# Reshaping an antibody against an SXP/RAL-2 family protein

A surface crowded with charges poses a chemical problem: a binder must replace the water around each polar group it covers, while finding the few nonpolar side chains it can rest against. The site studied here, on an SXP/RAL-2 family protein from Strongylidae with an Ani s 5-like cation-binding domain, mixed acids and lysines on helices with methionine, isoleucine and leucine in loops.

Target sequence: MRAFIFATLLVALCYADDSSLFIDELEELVPSMQDKNELEGLEEDETMIRYDKKKKLDEILARQSEDIKKAYAMQVEREKLKHRENFEKKMVKATNPAVKEYLQQIEAINNDLSISEQSAKEKIKNVGLTTFPQV

Starting antibody Fv: VH: EVQLVESGGGLVQPGGSLRLSCAASGFTIYEYGIHWVRQAPGKGLEWVAYIDPKYDYKSYADSVKGRFTISADTSKNTAYLQMNSLRAEDTAVYYCARDLGTKSKYQSFAYWGQGTLVTVSS VL: DIQMTQSPSSLSASVGDRVTITCRASQSIRKYLAWYQQKPGKAPKLLIYSASSLQSGVPSRFSGSGSGTDFTLTISSLQPEDFATYYCQQLWGAPYTFGQGTKVEIK

Predicted structure:
């Protein structure tokens, strides 16, 4: 019981701050300080719905050069592949069905565009409490 | 030329249903979001619903959640607003609108339809 | 939900007057604000996007300013065709709420 709670909290911390929007990847590529500051503001905001962040990110991307768009697309694909590989390794490694279900629910929350980062953190906390009730 | 044309408005009794259509031309709705905005007689503008077919994303105002369903048929380049369990307070002119879209540096509603009147009356 | 409050609700002005309309958001929306003009029986027309950017085809007497929670639409010299109702809208996130409107009438 204590091992499940500790392992659940550790996994939640690993996933709670992850975002599939790839804002940092664009921030590193754009030349304009105005664009860098806007992207940093989007990344730091925990109350904006992820869809709205994505839409604003795409507007910034649309005004970039073709070289930056291409570099961003390549970086994003590499990060998606890395994430997929890491998730599959965790799923194979998880022998407990409750841990497998927990990892799948966290993945779904991390990909949900209809929520904010603040809401995602609360949902992840509640999934942990529901999946691994008190001992 | 970018155009949006609403249709499907009319007179309906409370508890009834209507489906509004927003036919788009001059752009593809897959690349742009479509909003529904309504205006009750003599009142201000109220945002109702939004669909982005590219991200499979929908959102609704609280006043219509559970009663209205937004959808899109990209093959017909048409968005729809299914309105169920209609109430007197749903009486309004309903507009569909597109923002400046994927080429836009900014979200805003630059293109609007002419509006279609929905009257919910006993 | 983000509440958008316009002030004033209505005003009377003469041709040539400088007109100022304000819009306040209940939380920061940074620059994600649009201004619209609406005439009776017509769909709204976009004037200003991103708080201060003038939409193509809109006369330069229209200007927008502000960031965060407080925004202003200014008409530097009111023309006869500017008598209409004006709305602000936040585009920070859904629900994409409008202000209640400001009616500008002939004095």
């Amino acid at each position: 019981m204590r091992a499940f709670i500790f392992a659940t909290l550790l996994v939640a911390l690993c996933y709670a701050d992850d975002s599939s929007l790839f804002i940092d990847e664009l921030e590193e590529l754009v030349p304009s300080m105005q664009d860098k500051n806007e992207l940093e503001g989007l990344e730091e905001d925990e109350t904006m719905i992820r869809y709205d962040k994505k839409k604003k990110l795409d507007e910034i991307l649309a005004r970039q050069s073709e070289d930056i768009k291409k570099a961003y697309a390549m970086q994003v694909e590499r990060e998606k592949l890395k994430h997929r590989e890491n998730f599959e390794k965790k799923m194979v490694k998880a022998t407990n069905p409750a841990v497998k279900e927990y990892l799948q629910q966290i993945e779904a929350i991390n990909n949900d565009l209809s929520i904010s980062e603040q809401s995602a953190k609360e949902k992840i906390k509640n999934v942990g409490l529901t999946t691994f009730p008190q001992v | 030329e970018v155009q949006l044309v609403e249709s499907g408005g009319g007179l309906v009794q409370p508890g009834g249903s209507l489906r509004l259509s927003c036919a788009a031309s001059g752009f593809t709705i897959y690349e742009y979001g479509i909003h529904w905005v309504r205006q009750a007689p003599g009142k201000g503008l109220e945002w109702v619903a939004y669909i982005d077919p590219k991200y499979d994303y929908k959102s609704y105002a609280d006043s219509v959640k559970g009663r209205f369903t937004i959808s899109a048929d990209t093959s017909k380049n048409t968005a729809y607003l299914q309105m169920n369990s209609l109430r007197a307070e749903d009486t309004a002119v309903y507009y569909c609108a597109r923002d400046l879209g994927t080429k836009s540096k900014y979200q805003s509603f630059a293109y609007w339809g002419q509006g279609t009147l929905v009257t919910v009356s006993s | 939900d983000i509440q958008m409050t316009q002030s004033p609700s209505s005003l009377s002005a003469s041709v040539g007057d400088r007109v100022t309309i304000t819009c306040r958001a209940s939380q920061s929306i940074r620059k994600y604000l649009a201004w619209y003009q609406q005439k009776p029986g017509k769909a709204p027309k976009l004037l200003i996007y991103s708080a201060s950017s003038l939409q193509s085809g809109v006369p330069s007497r229209f200007s927008g300013s502000g960031s965060g929670t407080d925004f202003t639409l200014t008409i530097s010299s009111l023309q006869p065709e500017d008598f209409a109702t004006y709305y602000c809208q936040q585009l920070w996130g859904a629900p994409y709420t409008f202000g209640q409107g400001t009616k500008v009438e002939i004095k």

Binding was never measured; every structure and outcome here came from a computational prediction. Residues are numbered sequentially along each chain.

In the starting model, heavy-chain Y50, D52, Y55 and Y57 gathered around target Y51, while heavy-chain D99 formed a salt bridge with target K55. Light-chain K31 and Y32 engaged target E38, and light-chain Y32, L91 and W92 met target K56. Light-chain Y96 hydrogen-bonded to target D52. This Fv was the first working design, the best so far, from which a mutant was made and against which it was judged.

## 1. Heavy-chain D52N

Heavy-chain D52N left predicted binding about the same. The aspartate had hydrogen-bonded to target Y51 and rested against it, whereas the neutral asparagine lay against target P31 in a different pose. The tie therefore did not show that the two side chains were interchangeable, and the aspartate stayed.

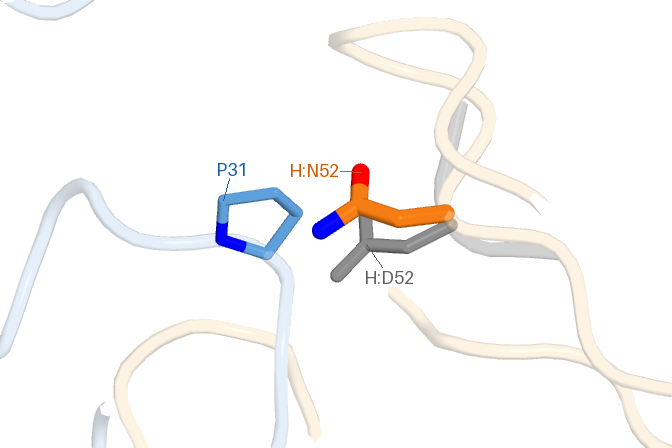
Heavy-chain D52N near target P31, with the old binder laid onto the new pose, the old side chain gray, the new one orange and the target blue. Dashes in these pictures mark polar contacts in a single prediction; only those that persist from model to model count as bonds in the text.

## 2. Light-chain Y32S

With light-chain Y32S, predicted binding was weaker. The tyrosine had offered a hydrogen bond to target E38 and a packing surface to target K56; the mutant could not be placed reliably. Serine keeps a hydroxyl but probably lacked the reach and area of the ring.

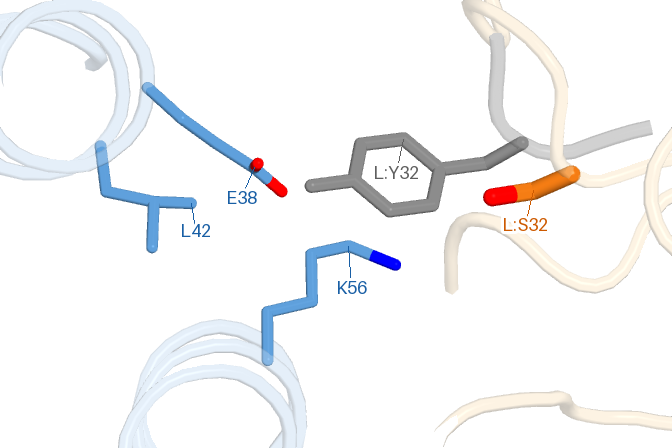
Light-chain Y32S beside target E38, L42 and K56.

## 3. Heavy-chain D52N/S104D, light-chain Y32L/Y96G

Combining heavy-chain D52N/S104D with light-chain Y32L/Y96G brought a large predicted loss. The light-chain replacements removed the hydrogen-bond partners of target E38 and D52, while heavy-chain S104 had made no consistent contact. No trustworthy pose emerged, and the loss could not be assigned to one replacement.

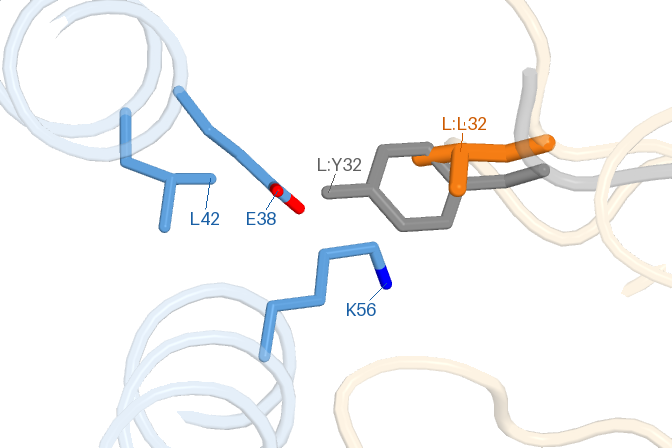
Light-chain Y32L overlaid on the earlier pose, with target E38, L42 and K56.

## 4. Light-chain A94W

Light-chain A94W weakened predicted binding. The alanine had only grazed target D52, and the position of the tryptophan mutant was uncertain. A slight contact need not mean spare room: the bulky indole may have crowded this part of CDR-L3.

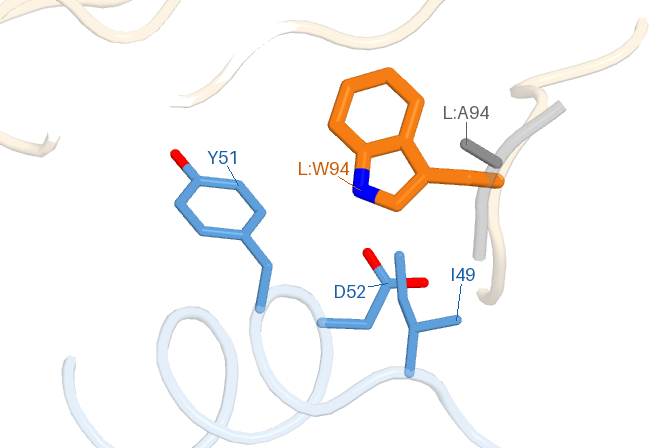
Light-chain A94W near target I49, Y51 and D52.

## 5. Heavy-chain Q107K

Heavy-chain Q107K gave a predicted loss. This CDR-H3 glutamine had brushed target E59, a plausible partner for lysine. However, target K55 and K56 were also nearby and may have repelled the added charge, although no dependable pose was available to check this.

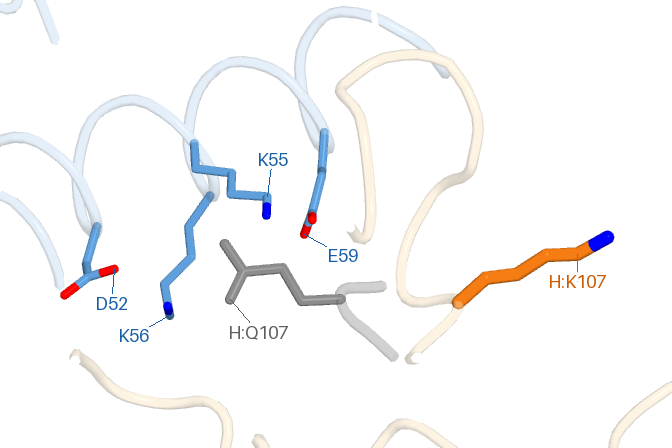
Heavy-chain Q107K overlaid on the earlier pose, with target D52, K55, K56 and E59.

## 6. Heavy-chain Y55V

Predicted binding was stronger with heavy-chain Y55V, which entered the working design. The CDR-H2 tyrosine had lain against target Y51, K54 and L113 and hydrogen-bonded to target D58. Valine kept only the nonpolar contact with L113. Elsewhere, heavy-chain Y57 gained packing against target L113, and light-chain W92 against target K56. The smaller side chain may have let its neighbours settle more closely, outweighing the contacts it gave up.

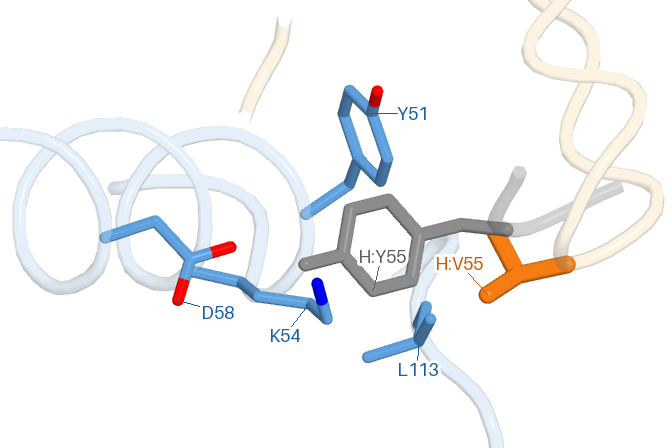
Heavy-chain Y55V among target Y51, K54, D58 and L113.

## 7. Heavy-chain D52S/Y57F/T102G/Y106F

The mutant carrying heavy-chain D52S/Y57F/T102G/Y106F was predicted to bind much more weakly. Heavy-chain D52 had hydrogen-bonded to target Y51, and heavy-chain Y57 had covered target Y51, L113 and S114. The two CDR-H3 residues had only skimmed target D58 and E59. Disturbance around target Y51 was thus a plausible cause, but the mutant had no reliable placement to confirm it.

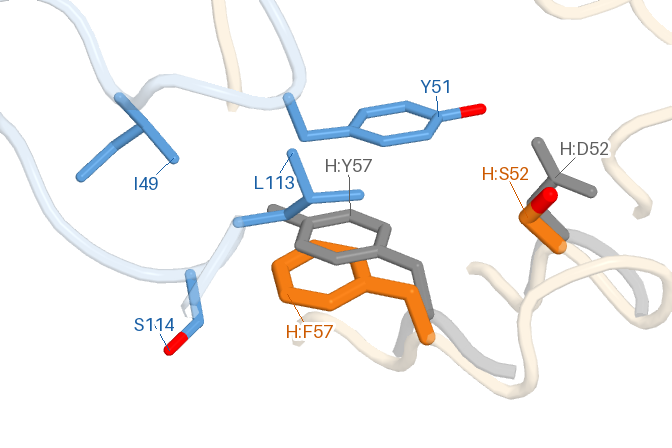
Heavy-chain D52S/Y57F overlaid on the earlier pose, with target I49, Y51, L113 and S114.

## 8. Light-chain Y32G

A large predicted loss followed light-chain Y32G. Glycine left no side chain to bond with target E38 or lie along target K56, and the complex became uncertain. Together with the serine mutant, this suggested that the position needed bulk; glycine may also have loosened CDR-L1.

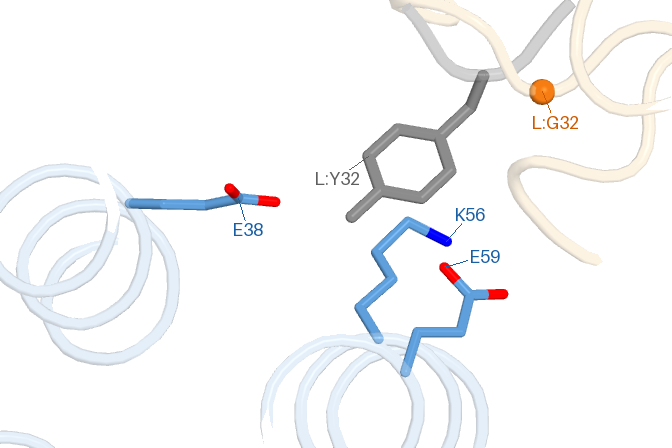
Light-chain Y32G beside target E38, K56 and E59.

## 9. Heavy-chain D99S/K105Q, light-chain S50N/G93R

Heavy-chain D99S/K105Q with light-chain S50N/G93R made predicted binding far weaker. Heavy-chain D99S removed the charge that had paired with target K55. The other positions had made only glancing contacts, including light-chain G93 with target D52 and K56. The missing salt bridge or the bulk of arginine could have mattered, but neither was tested alone and no convincing pose resulted.

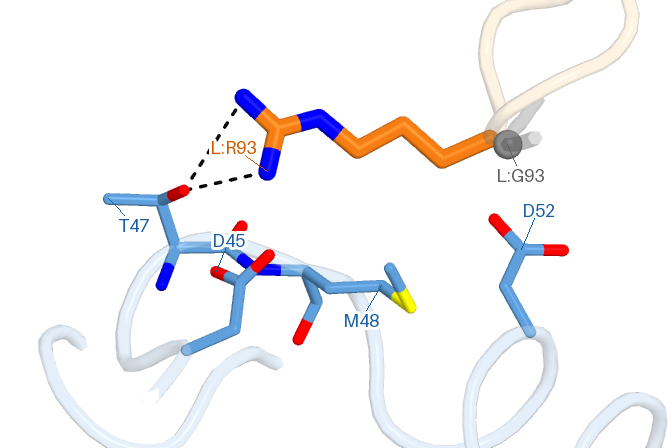
Light-chain G93R near target D45, T47, M48 and D52.

## 10. Heavy-chain D52T/Y57G, light-chain R30L/Y32H

Predicted binding fell sharply with heavy-chain D52T/Y57G and light-chain R30L/Y32H. The heavy-chain replacements altered a hydrogen-bond partner of target Y51 and deleted a ring beside it. In the light chain, a positive charge near target E38 disappeared and the ring against target K56 shrank. Both ends of the interface may have suffered, though the new contacts could not be established.

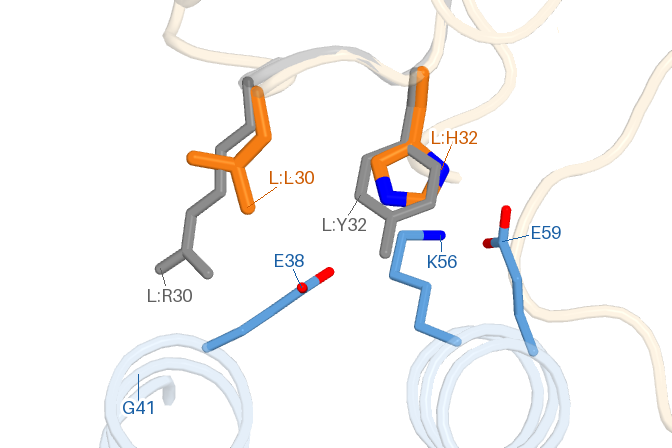
Light-chain R30L/Y32H overlaid on the earlier pose, with target E38, G41, K56 and E59.

## 11. Heavy-chain S104Y, light-chain W92Q/G93V/Y96W

Heavy-chain S104Y plus light-chain W92Q/G93V/Y96W produced a large predicted loss. Light-chain W92 had rested on target M48 and K56, and light-chain Y96 had hydrogen-bonded to target D52; the other two positions had been marginal. The mutant lost one aromatic surface and enlarged three side chains, so it may have fitted poorly. Its pose remained unresolved.

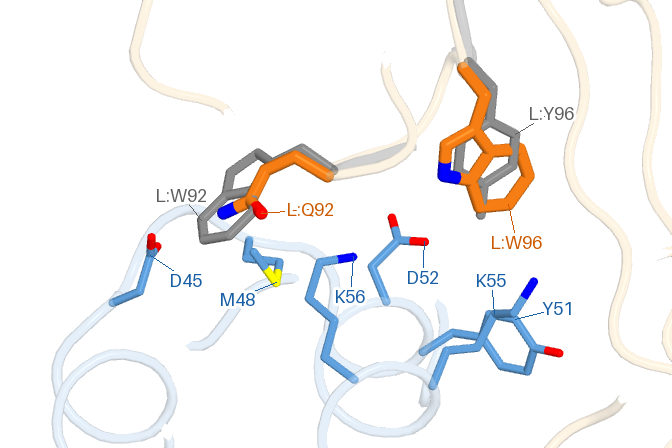
Light-chain W92Q/Y96W overlaid on the earlier pose, with target D45, M48, Y51, D52, K55 and K56.

## 12. Light-chain W92Y

Light-chain W92Y gave a predicted gain and joined heavy-chain Y55V in the working design. Tryptophan had packed against target M48 and K56, with a backbone hydrogen bond to the latter. Tyrosine instead lay against target D45 and M48 and hydrogen-bonded to target D45, T47 and the M48 backbone. A ring tipped with a hydroxyl apparently suited this partly polar loop.

Light-chain R30 and Y32 also gained packing against target G41 and M48, respectively, while heavy-chain V55 lost its packing against target L113.

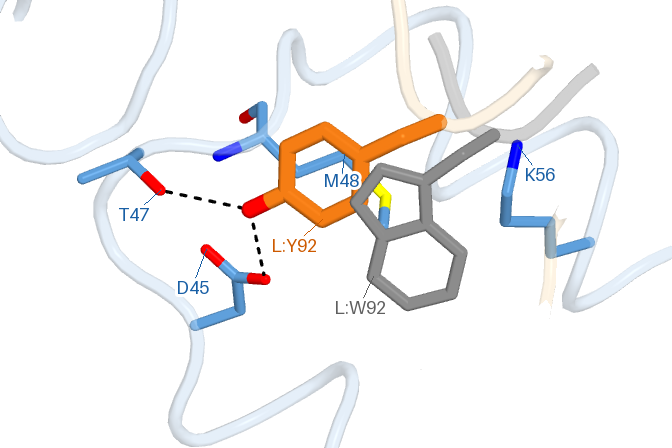
Light-chain W92Y among target D45, T47, M48 and K56.

## 13. Light-chain R30D/K31I/Y32L/L91V

With light-chain R30D/K31I/Y32L/L91V, predicted binding was far weaker. Light-chain R30 had bonded to the backbone of target G41, and light-chain L91 had made a backbone hydrogen bond with target K56. The other two replacements removed the salt-bridge and hydrogen-bond partners of target E38. No pose was dependable, but making CDR-L1 more negative beside target E38 and D45 was probably unfavorable.

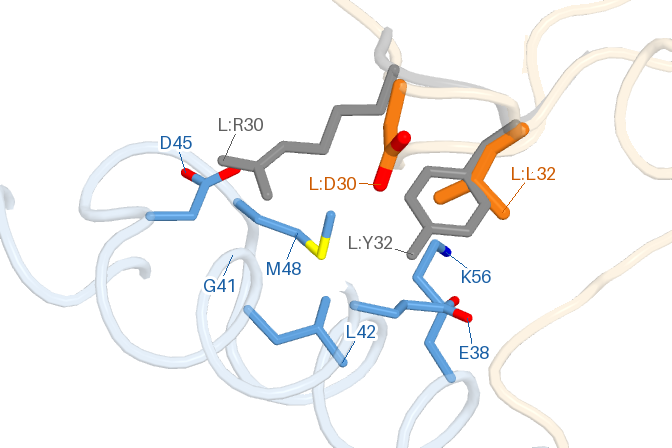
Light-chain R30D/Y32L overlaid on the earlier pose, with target E38, G41, L42, D45, M48 and K56.

## 14. Heavy-chain Y50Q/Y106M, light-chain Y32W/G93N

Heavy-chain Y50Q/Y106M with light-chain Y32W/G93N strengthened predicted binding, and all four replacements were kept. Light-chain G93 had only brushed target D52, whereas asparagine hydrogen-bonded to the backbone of target T47 and I49 and nestled against target M48 and I49. An amide suits a loop whose backbone groups are free to take partners.

Light-chain W32 stayed against target K56 but gave up the bond to target E38 and the packing on target M48. Heavy-chain Q50 merely grazed target Y51, losing the tyrosine's hydrogen bond, and heavy-chain M106 came into slight contact with target E59. The asparagine offered the most visible explanation, but no mutant isolated it.

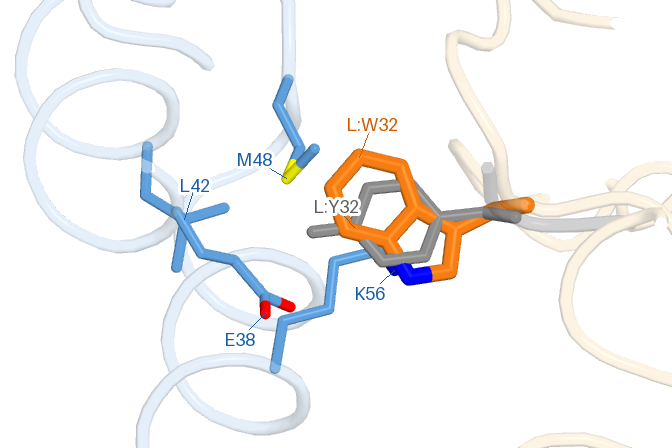
Light-chain Y32W beside target E38, L42, M48 and K56.

## What the predictions favor at this site

The best design carried heavy-chain Y50Q/Y55V/Y106M and light-chain Y32W/W92Y/G93N. Its predicted binding was far stronger than that of the starting Fv, with moderate confidence in the modelled interface.

Final sequence: VH: EVQLVESGGGLVQPGGSLRLSCAASGFTIYEYGIHWVRQAPGKGLEWVAQIDPKVDYKSYADSVKGRFTISADTSKNTAYLQMNSLRAEDTAVYYCARDLGTKSKMQSFAYWGQGTLVTVSS VL: DIQMTQSPSSLSASVGDRVTITCRASQSIRKWLAWYQQKPGKAPKLLIYSASSLQSGVPSRFSGSGSGTDFTLTISSLQPEDFATYYCQQLYNAPYTFGQGTKVEIK

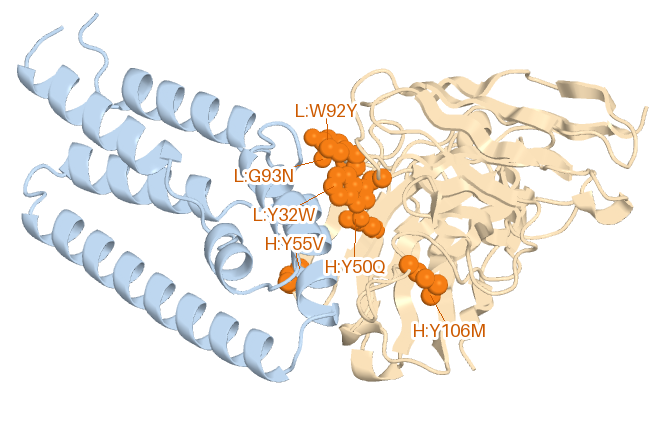
The final complex, with the target pale blue, the binder pale orange and side chains that differ from the start as orange spheres.

On the light chain, the predictions favor a large aromatic residue at position 32 against target K56, and hydrogen-bonding side chains, Y92 and possibly N93, along the target loop from D45 to I49. On the heavy chain, they favor compact valine over tyrosine at position 55, with D52 and Y57 retained around target Y51.

The best model also matched charges, pairing light-chain R30 and K31 with target D45 and E38, and heavy-chain D99 with target K55, while light-chain Y96 bonded to target D52. These binder positions changed only in groups, so their individual importance remains an inference.

The predictions argue against a small residue at light-chain 32, tryptophan at light-chain 94, lysine at heavy-chain 107, and combinations that strip away the salt bridges.